Side-chain replacements in a nanobody modelled against a Methylocaldum dehydratase

The starting design was a 121-residue nanobody (VHH) placed against the 3-hydroxymyristoyl/3-hydroxydecanoyl-(acyl carrier protein) dehydratase of Methylocaldum. All structures and outcomes below came from structure prediction, and none was measured in the laboratory.

Target sequence: MTTKSHLVSAEQPVFAGHFPGNPILPGVLLLAFARRTLTETYGYPCRIRRIVRQKFLAPVLPSQTVQVECVPTGSDRLPTEVACRFVNQDGVLVAKADFVVEFSS

Starting nanobody: QVQLQESGGGVVGPGGSLRLACAFSGRTDDDFVVAWFRQTPGEERDFVAAIFLSINSKSYGDFVEGRFTITRDNAKNTVNLQMNFLKPEDTADYYCAALILDREDDIYLYWGQGTQVTVSS

Residues are numbered sequentially along each chain, not by an antibody scheme. In CDR3, binder Ile107 lay against target Val14, Leu25, Val28 and Leu29 and made hydrogen bonds with Gln12 and Val14 through its backbone. Binder Asp105 formed salt bridges with target Arg35 and Arg36, and Asp31 of CDR1 also paired with Arg35. CDR2 reached target Ile24, Val28, Arg49 and Ile51, while the framework covered the stretch from His18 to Ile24. Each design was made from, and compared with, the best one so far, termed the parent sequence.

Design 1. Relative to the parent sequence, Asp31→Ser/Asp105→Ala/Tyr108→Phe greatly weakened the predicted association. No reliable pose was obtained. Neither serine nor alanine could replace the aspartates' salt bridges to the target arginines, whereas Phe108 retained the kind of ring that had rested on target Pro13. Lost charge pairing was therefore a plausible cause.

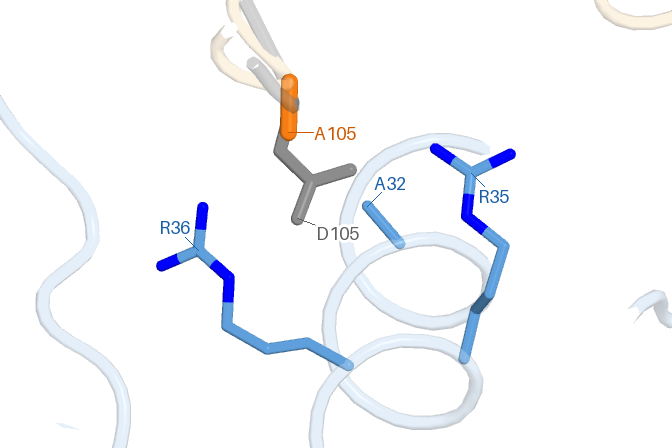
Asp105→Ala, laid onto the parent pose near target Ala32, Arg35 and Arg36, with the old side chain gray, the new one orange and target residues blue. The close-ups each come from a single predicted structure, whose polar contacts are dashed; the text follows the consensus of the predictions, so the two can differ.

Design 2. With Asp30→Gln/Ser59→Glu/Leu101→Phe/Asp105→Lys, predicted binding became much worse, and the model could not place the nanobody with confidence. Lys105 would bring a positive charge to target Arg35 and Arg36, suggesting repulsion. Phe101 also added bulk where leucine had met target Ala32 and Arg35. Binder positions 30 and 59 had made little or no contact.

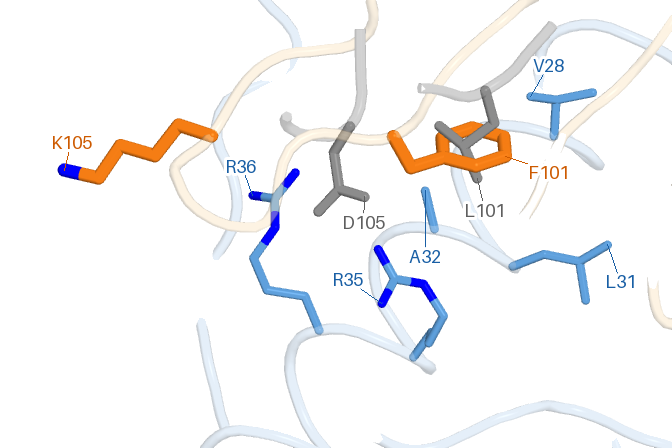
Leu101→Phe and Asp105→Lys near target Val28, Ala32, Arg35 and Arg36.

Design 3. Asp105→Gly/Asp106→Tyr/Tyr108→Thr was predicted to be strongly affinity-reducing. The pose was unresolved. Glycine removed the carboxylate facing the target arginines and may have loosened CDR3, while the other replacements altered the residues resting on target Pro13. Their separate effects could not be distinguished.

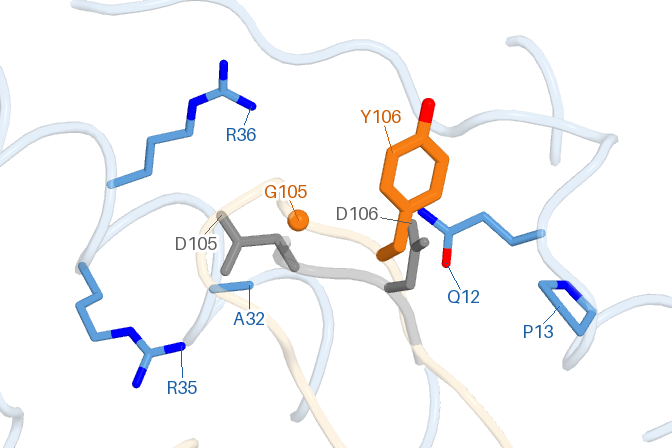
Asp105→Gly and Asp106→Tyr near target Gln12, Pro13, Arg35 and Arg36.

Design 4. Compared with the parent sequence, Phe52→Leu/Ser59→Asp/Ile107→Leu weakened the modelled association. No dependable pose emerged, although Asp105 was intact. Leu52 offered less surface to target Val28 than the ring had, and Leu107 shifted a branch point within the hydrophobic patch around target Leu25. Shape may thus have mattered even where nonpolar character was conserved.

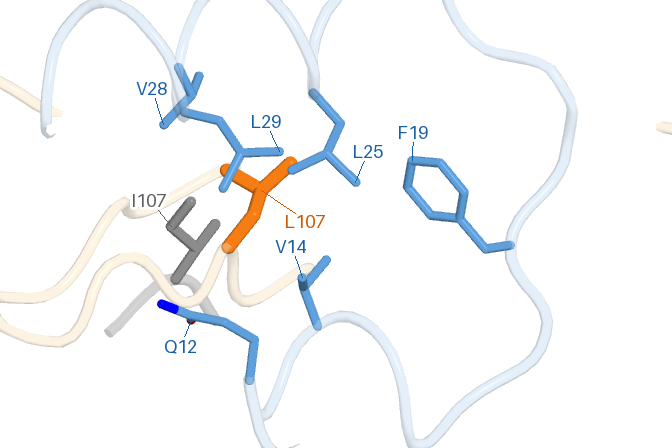
Ile107→Leu, laid onto the parent pose near target Val14, Leu25, Val28 and Leu29.

Design 5. For Asp30→Tyr/Asp31→Tyr/Ser57→His, predicted binding improved. Binder position 31 gave up its salt bridge to target Arg35, but the tyrosine lay against target Leu31 and Ile48 and hydrogen-bonded to the Ile48 backbone. Tyr30 reached target Arg35 and Arg47, and His57 met target Ile51, both from positions that had lacked stable contacts. This wider coverage of the target's strands apparently outweighed the lost ion pair and the loss of binder Leu101's contact with Arg35. The design became the parent sequence.

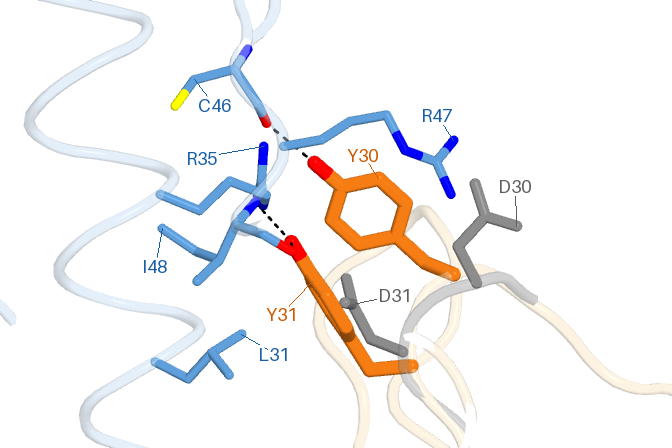
Asp30→Tyr and Asp31→Tyr near target Leu31, Arg35, Arg47 and Ile48.

Design 6. Tyr31→Arg/Val33→Ile/Tyr108→Asn was sharply affinity-reducing in the prediction, which gave no trustworthy pose. Arg31 exchanged the newly gained ring for a positive charge near target Arg35, probably a poor match. Ile33 enlarged a side chain already touching target Ile24, and Asn108 removed the aromatic face from target Pro13.

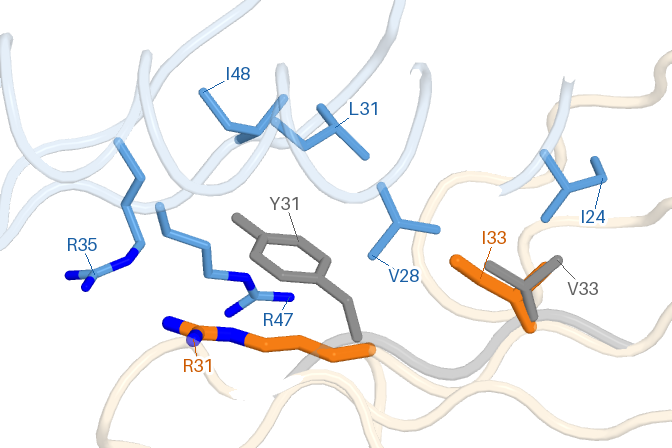
Tyr31→Arg and Val33→Ile near target Ile24, Leu31, Arg35 and Ile48.

Design 7. Relative to the parent sequence, Tyr31→Asp/Val33→Glu/Ile55→Leu/Tyr108→Asp markedly weakened the computed association, leaving the placement uncertain. Reverting position 31 forfeited the ring against target Ile48. Glu33 and Asp108 would set charges against nonpolar target Ile24 and Pro13, a likely desolvation cost. Leu55 was a milder change beside target Arg49 and Ile51.

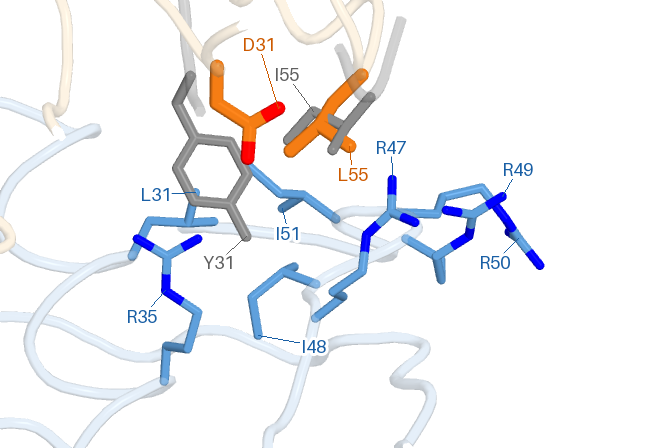
Ile55→Leu and Tyr31→Asp near target Leu31, Arg35, Ile48, Arg49 and Ile51.

Design 8. With Phe52→Leu/Leu101→Trp/Leu109→Val, binding was predicted to worsen. Leu52 lost target Val28 and only grazed target Leu31. Trp101 reached the same target residues as leucine, Val28 and Ala32, and Val109 stayed on target Val14 and Phe19. Binder Trp111 gained target Phe19, but binder Leu99 and Ile107 lost target Ile24 and Leu25, respectively. Thinner hydrophobic packing was the likeliest explanation.

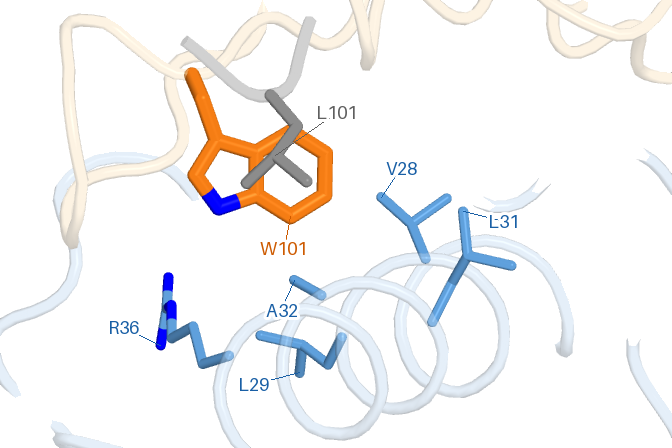
Leu101→Trp near target Val28, Leu29, Leu31 and Ala32.

Design 9. Tyr31→Trp/Val33→Pro/Leu101→Met/Ile107→Phe was predicted to be severely affinity-reducing. No binding mode could be assigned. Phe107 may have been too bulky for the patch that isoleucine occupied, and Pro33 may have distorted the backbone beside target Ile24. Trp31 lacked the tyrosine hydroxyl, while Met101 was a comparatively conservative change.

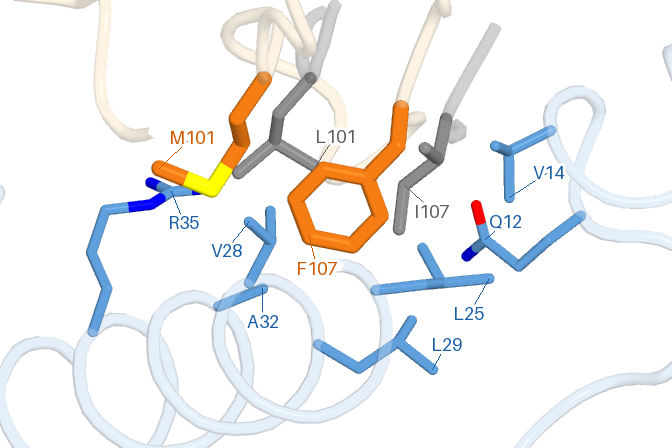
Ile107→Phe and Leu101→Met near target Val14, Leu25, Val28, Leu29 and Ala32.

Design 10. Against the parent sequence, Ala50→Tyr/Ser54→Glu/Asp106→Gln/Tyr108→Trp greatly strengthened the predicted association. Tyr50 covered target Pro23 as well as Ile24, plausibly filling space that alanine had left empty. Gln106 and Trp108 both remained on target Pro13, and Glu54 only brushed target Arg47 and Arg49. Binder Phe37, Phe52 and Trp111 gained contacts with target Ile24, Ile51 and Phe19, respectively, although Tyr30 no longer packed against target Arg35. The nanobody seemed more closely seated, but no single replacement could be credited. This design was carried forward as the parent sequence.

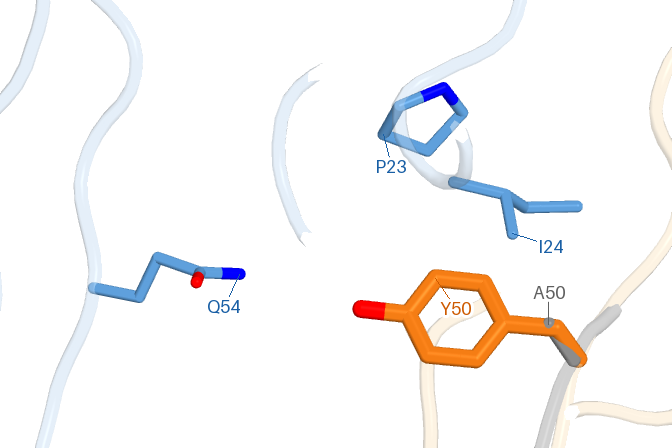
Ala50→Tyr near target Pro23, Ile24 and Gln54.

Design 11. For Tyr30→Pro/Tyr31→Arg/Arg103→Gln/Leu109→Phe, modelled binding fell steeply. Arg31 lost the tyrosine's packing and hydrogen bond and sat close to target Arg35, consistent with the charge conflict suspected in design 6. Pro30 and Gln103 made no lasting contact, and Phe109 kept leucine's partners. Binder Glu44 lost its hydrogen bond to target His18, while Tyr50 and Phe52 slipped off target Pro23 and Ile51.

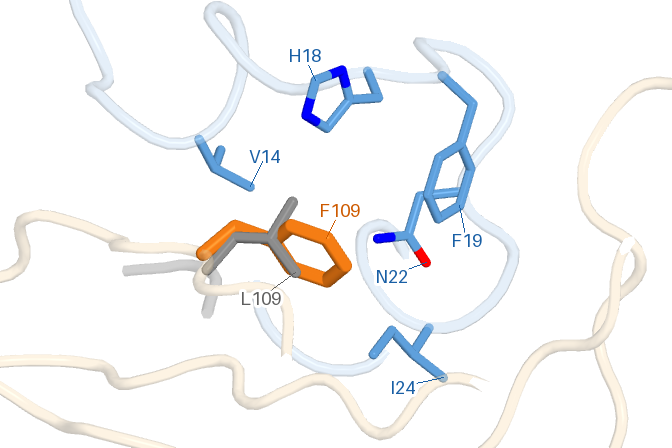
Leu109→Phe near target Val14, His18 and Phe19.

Design 12. Phe52→Asn/Ile107→Val/Leu109→Pro was strongly affinity-reducing by prediction. Small, polar Asn52 abandoned target Val28, Leu31 and Ile51. Val107 kept its backbone hydrogen bonds but fell short of target Leu25. Pro109 added target Pro13, and binder Tyr50 hydrogen-bonded to target Gln54, yet these gains apparently did not offset the missing nonpolar surface and further losses at target His18 and Pro20.

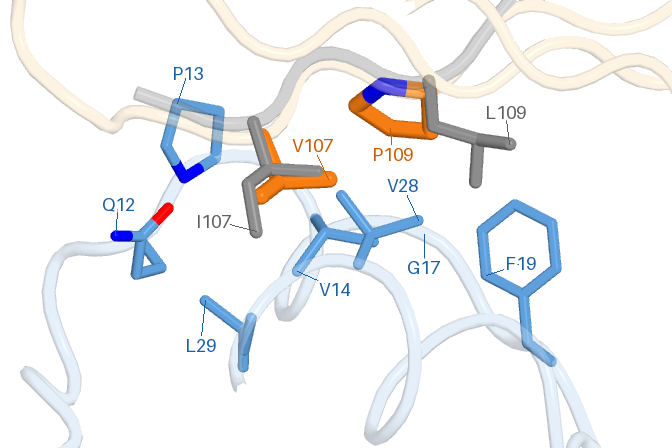
Ile107→Val and Leu109→Pro near target Pro13, Val14, Phe19, Val28 and Leu29.

Design 13. Relative to the parent sequence, Tyr31→Ser/Glu54→Tyr/Ile107→Leu/Leu109→Gln greatly weakened the expected association. Ser31 retained only a faint contact with target Leu31, and Tyr54 found no stable partner. Leu107, like valine, preserved the backbone bonds but missed target Leu25, as did binder Leu99. Gln109 gained a hydrogen bond to the target Val14 backbone, which seemingly could not make up for the lost packing.

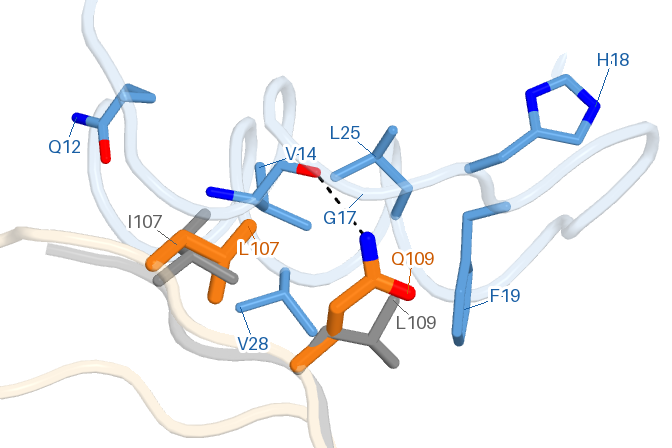
Ile107→Leu and Leu109→Gln near target Val14, Gly17, Phe19, Leu25 and Val28.

Design 14. With Tyr30→Met/Arg103→Asn/Asp105→Trp/Leu109→Phe, predicted binding became far worse. Trp105 kept the backbone hydrogen bond to target Gln12 and lay across target Arg35, Arg36 and Thr39, but could form no salt bridges. Met30 and Asn103 made little or no contact, and Phe109 retained the parent's contacts. Packing on target Pro23, Ile24 and Val28 also thinned. Covering the arginines appeared a poor substitute for pairing with them.

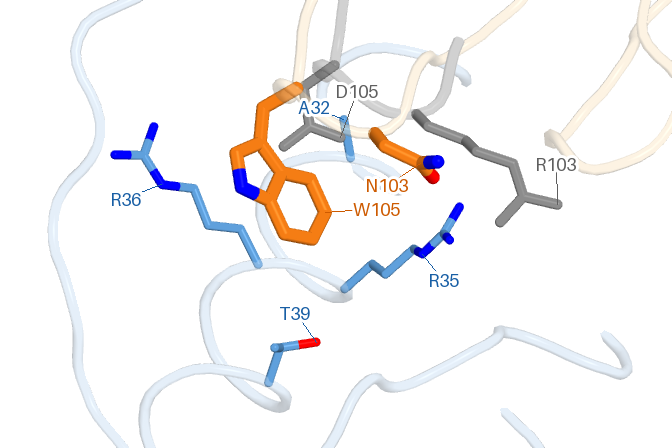
Asp105→Trp and Arg103→Asn near target Arg35, Arg36 and Thr39.

Design 15. Tyr31→Glu/Tyr50→Trp/Phe52→Leu/Asp105→Ile was predicted to be heavily affinity-reducing. Ile105 touched target Ala32, Phe33 and Arg36 but lost the salt bridges and the bond to target Gln12. Trp50 missed target Pro23, and Leu52 again only skimmed target Leu31. Salt bridges did form from binder Glu31 to target Arg35 and from Glu54 to target Arg49, and Tyr30 hydrogen-bonded to Arg35. These polar gains evidently did not compensate for the losses, which included Tyr31's hold on target Ile48.

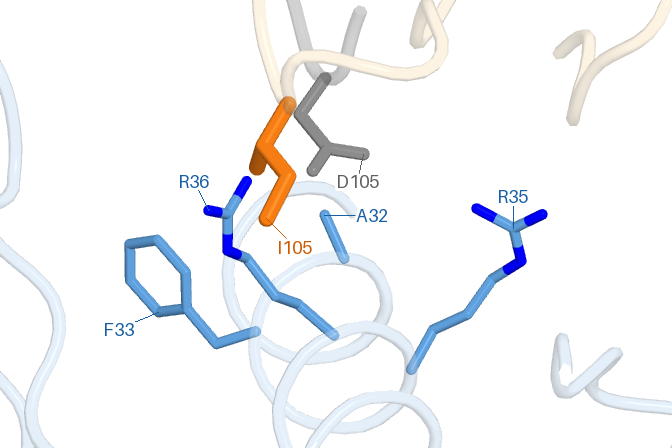
Asp105→Ile near target Ala32, Phe33, Arg35 and Arg36.

Design 16. Compared with the parent sequence, Tyr31→Lys/Asp102→Pro/Asp105→Asn/Ile107→Thr sharply weakened the predicted association, and no convincing pose was found. Lys31 added positive charge near target Arg35, while Asn105 and Pro102 removed negative charge there. Thr107 would bring a hydroxyl into the hydrophobic patch. Both electrostatics and packing probably suffered.

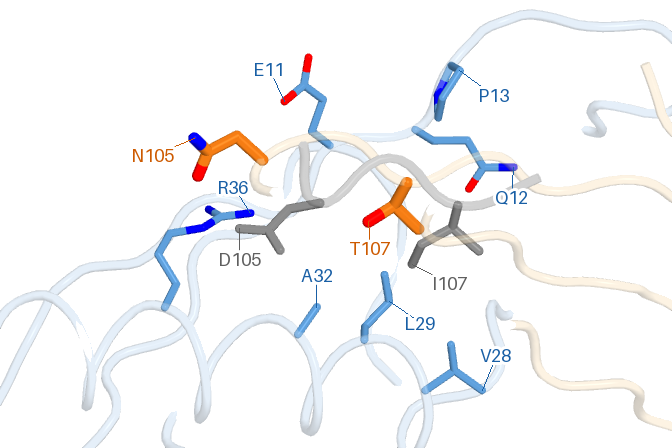
Ile107→Thr and Asp105→Asn near target Gln12, Val28, Leu29 and Arg36.

Design 17. For Asp105→Thr/Gln106→Tyr/Ile107→Leu/Leu109→Trp, computed binding was much poorer, with the nanobody's position undetermined. Thr105 could not form salt bridges with the target arginines, and Leu107 had previously failed to reach target Leu25. Tyr106 and Trp109 may additionally have crowded target Pro13, Val14 and Phe19.

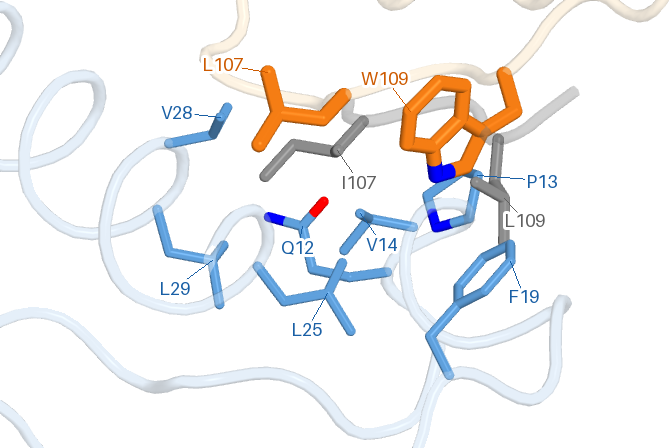
Ile107→Leu and Leu109→Trp near target Val14, Phe19, Leu25 and Val28.

The best design overall was design 10, which retained the replacements of design 5. It was predicted to bind far better than the starting design, although its modelled interface was only moderately confident.

Final nanobody: QVQLQESGGGVVGPGGSLRLACAFSGRTDYYFVVAWFRQTPGEERDFVAYIFLEINHKSYGDFVEGRFTITRDNAKNTVNLQMNFLKPEDTADYYCAALILDREDQIWLYWGQGTQVTVSS

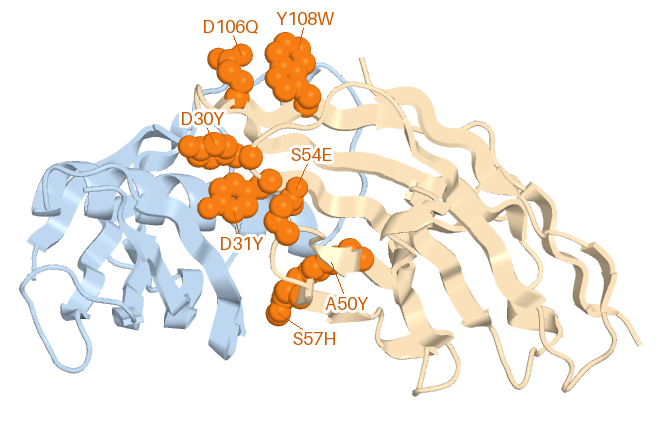
The final complex, with the target pale blue, the binder pale orange and side chains that differ from the start as orange spheres.

Because replacements were always combined, the preferences at single positions remain inferences. In CDR3, the predictions favored an acidic Asp105 facing target Arg35 and Arg36, and Ile107 fitted among target Val14, Leu25, Val28 and Leu29, with its backbone bonded to Gln12 and Val14. Every design that altered either residue fared worse. Binder Leu99, Leu101 and Leu109 supplied the surrounding nonpolar contacts, and Gln106 and Trp108 rested on target Pro13.

Elsewhere, the predictions favored aromatic rings: binder Tyr31 against target Leu31 and Ile48, Tyr50 over target Pro23 and Ile24, and Phe52 spanning target Val28, Leu31 and Ile51. Binder Ile55 and His57 extended the cover over target Ile51, while Val33 and the framework aromatics lined the stretch from target Phe19 to Ile24. The predictions disfavored positive charge near target Arg35, loss of the carboxylate at 105, smaller side chains at 52, polar or reshaped ones at 107, and new hydrogen bonds or salt bridges gained at the expense of hydrophobic packing.